Designing a minibinder against TrmB

The surface in question belongs to the sugar-specific transcriptional regulator TrmB from Pseudomonadota, possibly a single domain of it. It spans strands, helices and loops, mixing hydrophobic side chains with charged ones.

Target sequence: MLLQTNSGKRRHVDLLSELINKSKVSILCSGWIKLPGLEDLLPSIDAALARGATVIVYSNLTETKEGVAPALASRTGLTHRMVGRGSRALHTKIYYFETDDAYTAVIGSANITKGGLSTNEELSVVLRGIQGDPVFLELQKYLQTIANMKFV

Starting binder, 63 residues: HDADDADAFDADGPNGAYANSPKEQKYFIQLIRLFRELLEAKDDKEAQEIEDKIIKVLEAMLS

A model of the two together, with the target as the first chain:
Amino acid sequence: MLLQTNSGKRRHVDLLSELINKSKVSILCSGWIKLPGLEDLLPSIDAALARGATVIVYSNLTETKEGVAPALASRTGLTHRMVGRGSRALHTKIYYFETDDAYTAVIGSANITKGGLSTNEELSVVLRGIQGDPVFLELQKYLQTIANMKFV
Amino acid sequence: HDADDADAFDADGPNGAYANSPKEQKYFIQLIRLFRELLEAKDDKEAQEIEDKIIKVLEAMLS
Repeated sequence: MLLQTNSGKRRHVDLLSELINKSKVSILCSGWIKLPGLEDLLPSIDAALARGATVIVYSNLTETKEGVAPALASRTGLTHRMVGRGSRALHTKIYYFETDDAYTAVIGSANITKGGLSTNEELSVVLRGIQGDPVFLELQKYLQTIANMKFV
Repeated sequence: HDADDADAFDADGPNGAYANSPKEQKYFIQLIRLFRELLEAKDDKEAQEIEDKIIKVLEAMLS
């Protein structure tokens, strides 16, 4: 089991950038997104889109801050879905990645903000495994629950 | 001795890709199910009860 914080030499921004850069599928779930935090991931996201990788971003409508939605919408091939006011908000921060036969999930407290990715004290658990294993199957159920939320 | 390069090239061993141990799988499944329940919690009291269970699972994983 691996833990990720922002107190060492490796921060959430470093881990997430690396995972985006090497993955065929990146699913980023963060209720709060601020432009300065998103901009730190955009080079990796743009590189992923350029190589045809799947990139999906979920956030809450009310916590998707100034400039974020236009920045995501301008990226051809990127899917951005916002949970509306009529639904229970996304509070768990989960970042999910697939390579050819493996997966990685980062689950914890870090939002896509400068604070969450770099400067605040944050903690996440890093889960890794082989696609099709029992943990993978539970992750798919969780992600399906998010995908079935009421988006705007 | 740092000879994991020979073990790293054993492509069909139990570590061909990183695989969770049975103990890790058990705890990770419990965590993910609790996170899904948390998405569906109806009020702050129910959410707090689920968060307390999440903390207990994390404590068991680290013990």

Every structure and outcome here comes from computation, and no binding has been measured. Each round mutates the current lead and is compared with it. The first lead is the starting binder, which has no reliably predicted placement on the target.

Round 1. What does Gln25Met/Ile29Tyr do in the binder's first helix? Result: The predicted effect is negative. Neither version docks convincingly, so contacts cannot explain the difference. The starting binder remains the current lead.

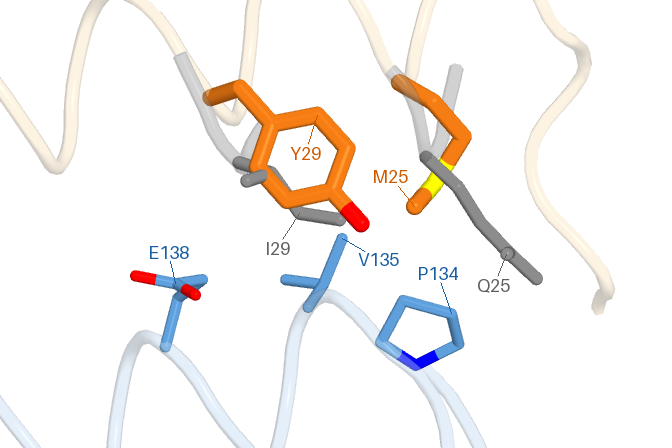
Gln25Met/Ile29Tyr near target Pro134, Val135 and Glu138, with old side chains gray, new ones orange and target residues blue. Only one of the repeated predictions is pictured each time, with dashes for its possible hydrogen bonds; the text counts only contacts that most of the models share.

Round 2. How does Ile29Lys/Ile32Val fare in the same helix? Result: The pair is predicted to be deleterious and is dropped. It adds a charge and trims a hydrophobic side chain, but the placement is again too uncertain to suggest a cause.

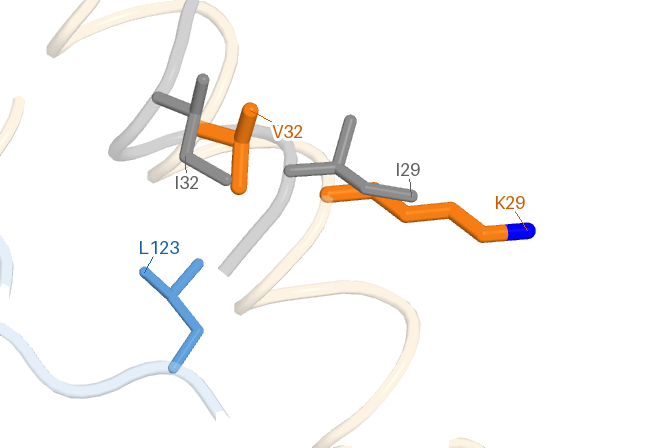
Ile29Lys/Ile32Val with target Leu123, the old binder overlaid on the new pose.

Round 3. What about Ala8Val/Phe28Ala, in the binder's opening loop and first helix? Result: The predicted effect is positive, and this becomes the current lead. A credible pose appears, with Ala28 against target Leu127 and Val135 and Val8 grazing target Arg10. Removing the ring may let the helix settle closer, though neither mutation is tested alone.

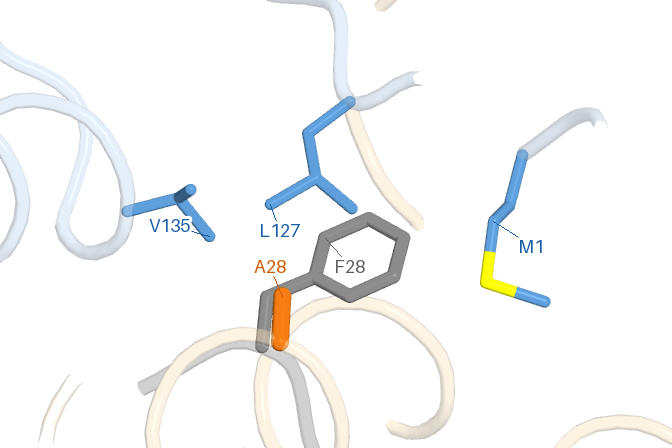
Phe28Ala with target Met1, Leu127 and Val135.

Round 4. What follows from reversing a loop charge with Asp12Arg? Result: The mutation is predicted to be beneficial and is kept. Aspartate only brushes target Lys22, whereas arginine lies against target Ile130 in a shifted pose. Binder Asp4 gains hydrogen bonds to the backbone of target Lys9 and Arg10, while binder Phe9 and Tyr18 leave target Arg10 and Arg128, respectively. The benefit may come from reseating the loop.

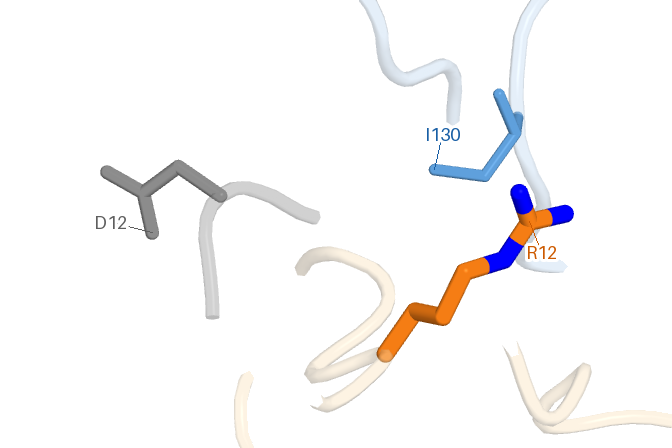
Asp12Arg with target Ile130, the old binder overlaid on the new pose.

Round 5. How does the first helix respond to Gln25Glu? Result: The predicted effect is positive, so Glu25 is carried forward. Glutamine touches target Val135, and glutamate reaches Pro134 as well. Elsewhere, binder Asp5 gains a salt bridge to target Lys9, and binder Asp44 loses one to target Arg88. The new charge has no evident partner, so the gain may reflect packing or these distant adjustments.

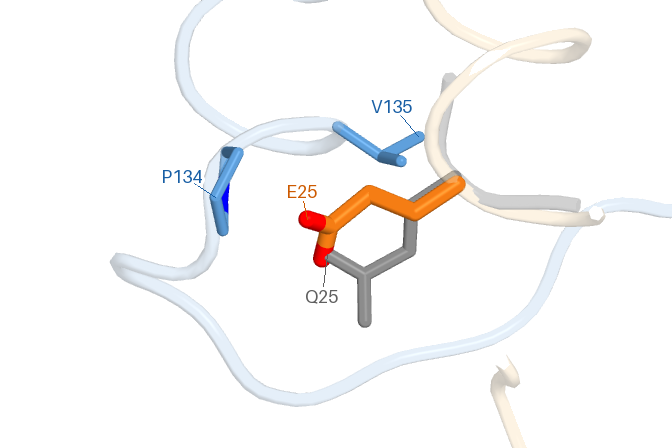
Gln25Glu with target Pro134 and Val135.

Round 6. What happens with Glu24Arg/Leu62Trp, one mutation in each helix? Result: The predicted effect is strongly negative, and the pair is discarded. In the current lead, Glu24 hydrogen-bonds to the backbone of target Met1, and Leu62 rests on target Leu3. The variant has no dependable pose; the reversed charge, the bulky ring or both could be responsible.

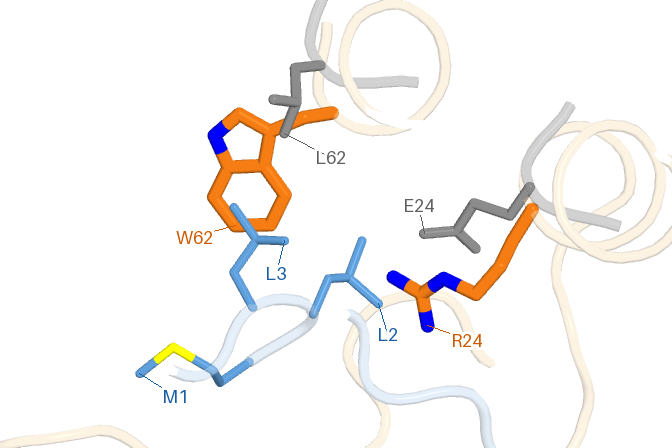
Glu24Arg/Leu62Trp with target Met1, Leu2 and Leu3.

Round 7. What does Lys42Tyr do in the loop between the binder's helices? Result: It is predicted to be deleterious and is not kept. Lysine has no consistent partner, and tyrosine merely skims target Arg88. Far away, binder Ala3 and Asp4 lose their hydrogen bonds to target Arg10 and Lys9, which may be the real cost.

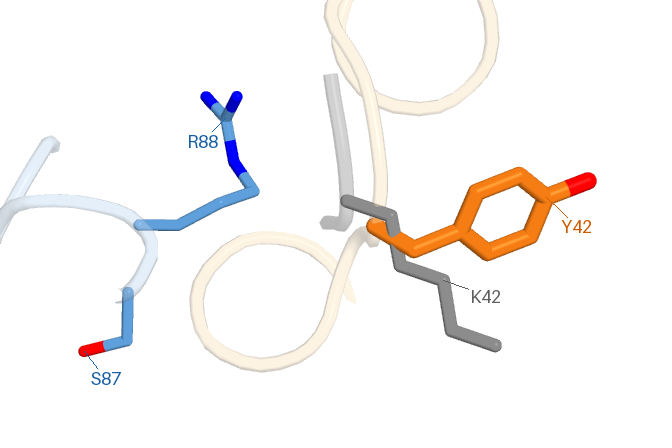
Lys42Tyr with target Ser87 and Arg88.

Round 8. How does Arg36Lys, in the first helix, compare? Result: The predicted effect is negative, so arginine stays. Arg36 forms a salt bridge with target Glu138 and lies along Lys141, Tyr142 and Thr145; lysine retains only Thr145. Charge alone seems insufficient without arginine's reach and broad, flat tip.

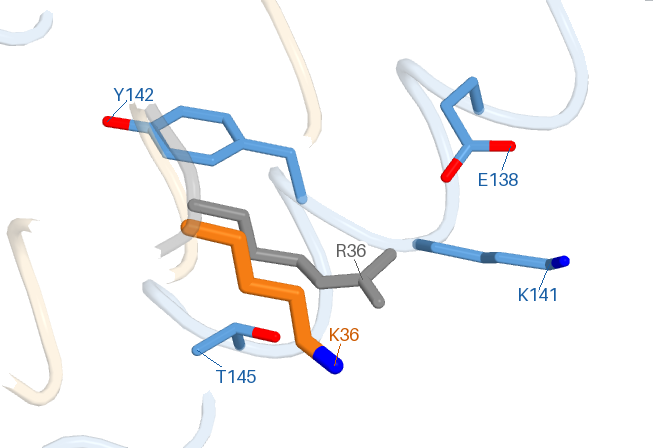
Arg36Lys with target Glu138, Lys141, Tyr142 and Thr145.

Round 9. What comes of Asp2Leu, near the binder's N-terminus? Result: The mutation is predicted to be neutral, and the current lead stands. Aspartate makes no lasting contact, while leucine lightly touches target Leu2 and Leu3. Binder His1 gains a backbone hydrogen bond with target Leu3, perhaps offset by binder Leu38 leaving target His91 and Thr92.

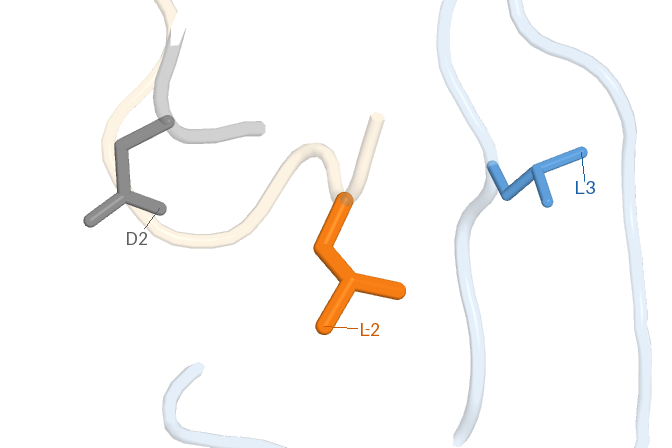
Asp2Leu with target Leu3, the old binder overlaid on the new pose.

Round 10. And Lys42Arg, back in the connecting loop? Result: The predicted effect is negligible, and it is not adopted. Like tyrosine, arginine trades no steady contact for a glancing one with target Arg88, but here the opening loop keeps its hydrogen bonds. Position 42 appears peripheral.

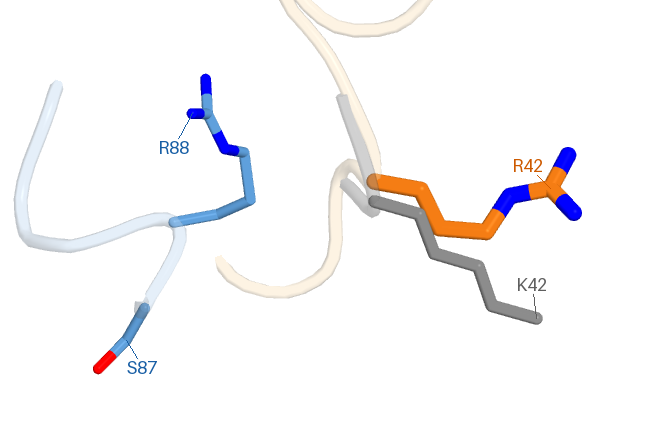
Lys42Arg with target Ser87 and Arg88.

Round 11. What does a hydroxyl next door, Ala41Ser, bring? Result: The predicted effect is negative, so alanine remains. Alanine has no regular partner; serine hydrogen-bonds to target Arg88, and binder Asp44 regains its salt bridge there. Binder Leu38 leaves target His91 and Thr92, but it also does so in the neutral round 9, so the contacts do not fully explain the decline.

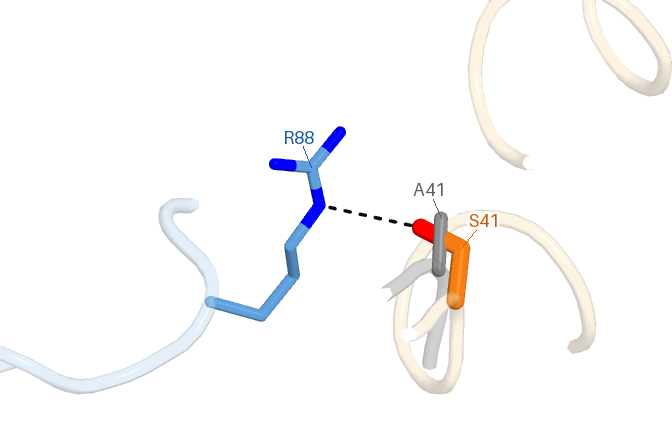
Ala41Ser with target Arg88.

Round 12. How does the opening loop take Arg12Tyr? Result: The mutation is predicted to be strongly deleterious and is rejected. Arginine by now only grazes target Ile130, and tyrosine just reaches target Arg128. The pose shifts, and binder Ala3 and Asp4 lose their hydrogen bonds to the target. Arginine outperforms both aspartate and tyrosine, possibly by influencing how the loop sits.

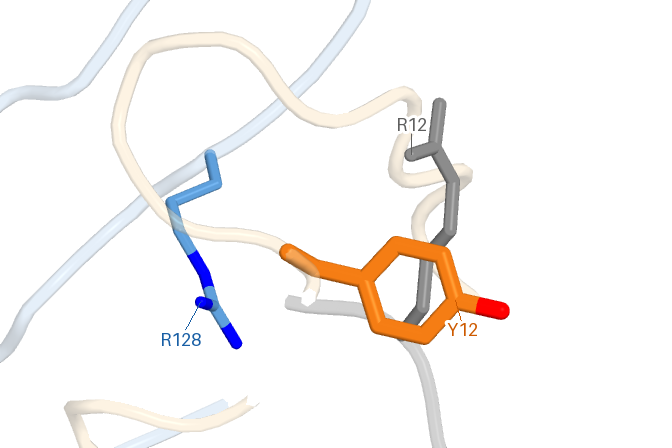
Arg12Tyr with target Arg128, the old binder overlaid on the new pose.

Round 13. What about an uncharged polar side chain, Arg36Gln? Result: The predicted effect is negative, and the current lead is unchanged. Glutamine hydrogen-bonds to target Thr145 but gives up arginine's contacts with Glu138, Lys141 and Tyr142. Binder Ala3 and Asp4 also lose their hydrogen bonds. As with lysine, holding Thr145 appears insufficient.

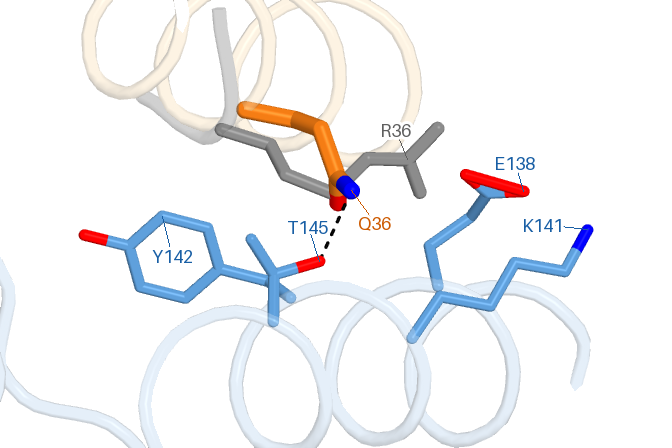
Arg36Gln with target Glu138, Lys141, Tyr142 and Thr145.

Round 14. Where does Arg36Pro/Leu62Ile lead? Result: The pair is predicted to be highly deleterious and is set aside. Isoleucine keeps leucine's contact with target Leu3, while proline touches only target Tyr142 and forfeits the Glu138 salt bridge. Proline also tends to disrupt helices, making it the likelier cause, though it is not tested alone.

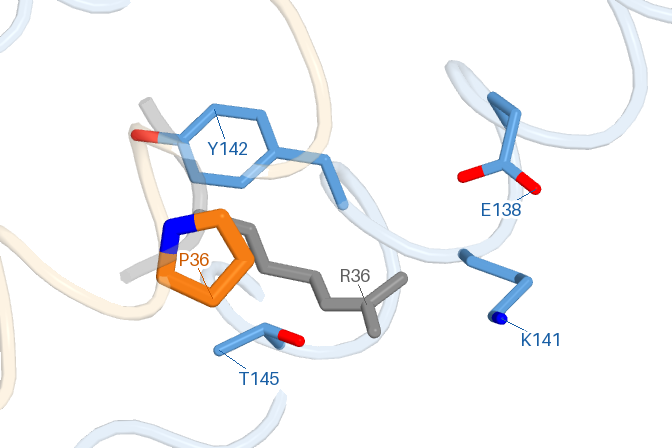
Arg36Pro with target Glu138, Lys141, Tyr142 and Thr145.

Round 15. What does Asp4His/Leu62Tyr do at the binder's two ends? Result: The predicted effect is negative, and neither is kept. Tyrosine preserves the contact with target Leu3, adding Val125 and a hydrogen bond to the Leu2 backbone. Histidine still touches target Lys9 but lacks aspartate's hydrogen bond there and its contact with Gly8. Binder Ala3 also releases target Arg10, so losses in the loop may outweigh the gains.

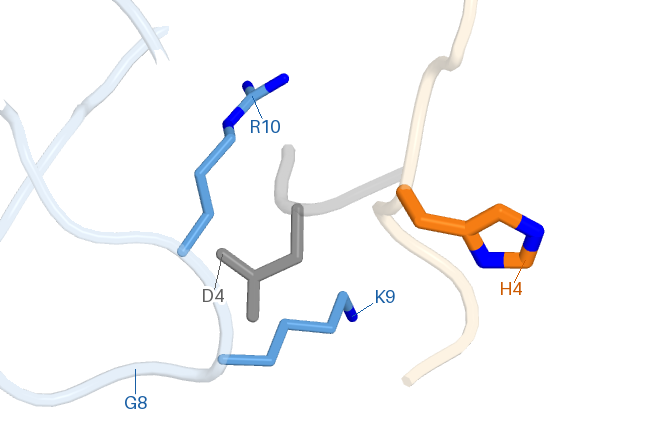
Asp4His with target Gly8, Lys9 and Arg10.

Round 16. How does the first helix fare with Glu25Arg/Leu39Arg? Result: The predicted effect is strongly negative, and the pair is dropped. Before the change, Glu25 meets target Pro134 and Val135, and Leu39 nestles among target Leu90, Tyr142, Thr145 and Ile146. Afterward, no reliable placement remains. Both sites are largely nonpolar and plausibly unsuited to arginine, but their effects cannot be separated.

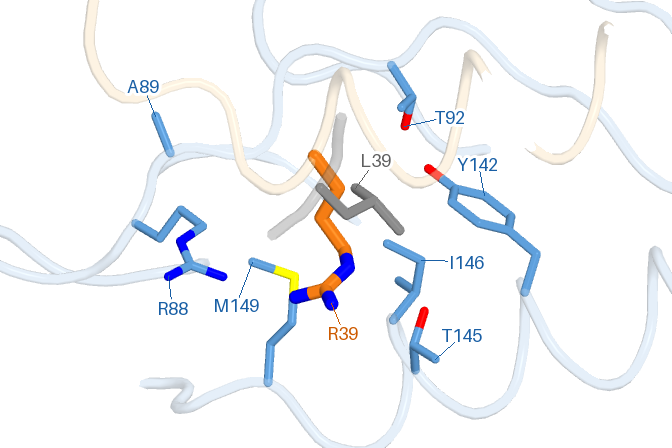
Leu39Arg with target Arg88, Ala89, Thr92, Tyr142, Thr145, Ile146 and Met149.

Round 17. What follows from two longer side chains, Ala6Gln/Ala28Met? Result: The pair is predicted to be strongly deleterious, so both alanines stay. Glutamine touches target Leu2 as alanine does. Methionine keeps target Leu127 and Val135 and adds Met1, which binder Glu24 no longer lies against. Crowding at position 28 would agree with round 3, although Gln6 may contribute.

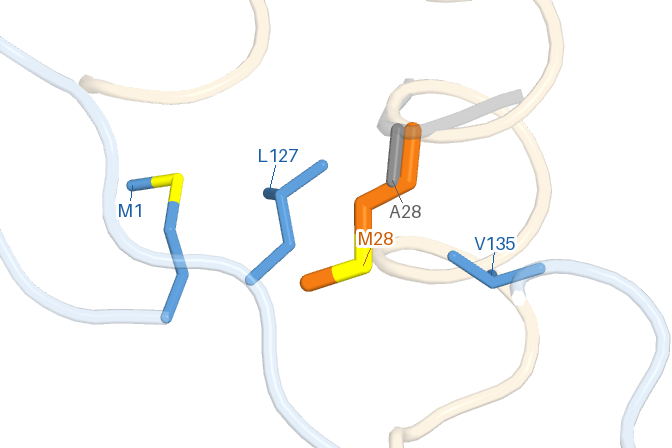
Ala28Met with target Met1, Leu127 and Val135.

Round 18. What does Glu25Thr/Leu58Phe do across the two helices? Result: The predicted effect is positive, and both mutations are kept. Threonine retains target Val135 but gives up Pro134. Where leucine hardly reaches target Val125, phenylalanine covers both Val125 and Ile107, and binder Met61 joins it on Val125. Fuller hydrophobic packing is a plausible reason, though the mutations share the credit.

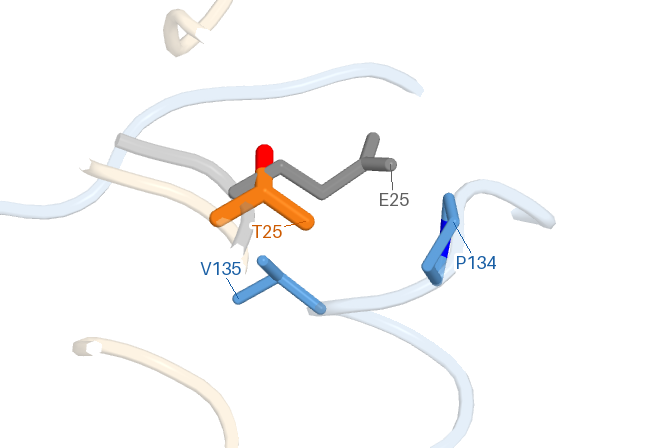
Glu25Thr with target Pro134 and Val135.

The best design overall comes from round 18 and carries Ala8Val/Asp12Arg/Gln25Thr/Phe28Ala/Leu58Phe. It is predicted to be far better than the start, with a confidently modelled interface.

Final sequence: HDADDADVFDARGPNGAYANSPKETKYAIQLIRLFRELLEAKDDKEAQEIEDKIIKVFEAMLS

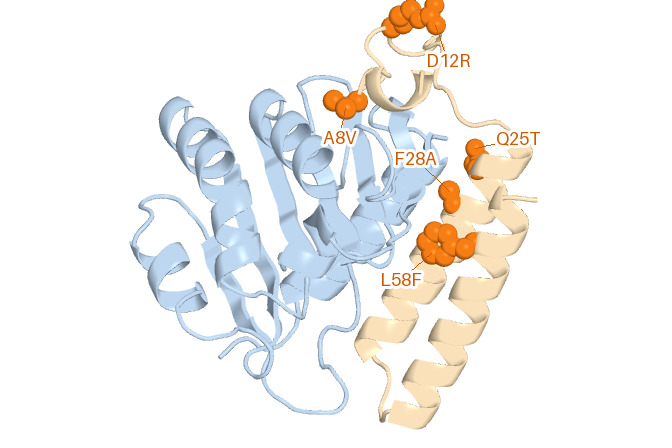
The final complex, with the target pale blue, the binder pale orange and side chains that differ from the start as orange spheres.

What does this target want? The predictions favor a hydrophobic helical face with a charged edge. Binder Arg36 has the clearest support, bridging to target Glu138 and lying along Lys141, Tyr142 and Thr145. In the final model, binder Arg33 also pairs with Glu138, Phe35 and Leu39 meet target Tyr142, and Ile32 meets target Leu139. A small residue seems to suit position 28, against target Leu127 and Val135, and a large hydrophobic one position 58, against target Ile107 and Val125, though both inferences rest on paired mutations.

In the binder's opening loop, the predictions favor Arg12 and intact hydrogen bonds from Ala3 and Asp4 to the backbone of target Arg10 and Lys9. Binder Val8 and Phe9 supply hydrophobic packing around target Leu19.

The predictions argue against replacing Arg36 or Arg12 and, less certainly, against bulk at position 28 or arginine at positions 24, 25 and 39. Reaching for target Arg88 from positions 41 and 42 brings no predicted gain.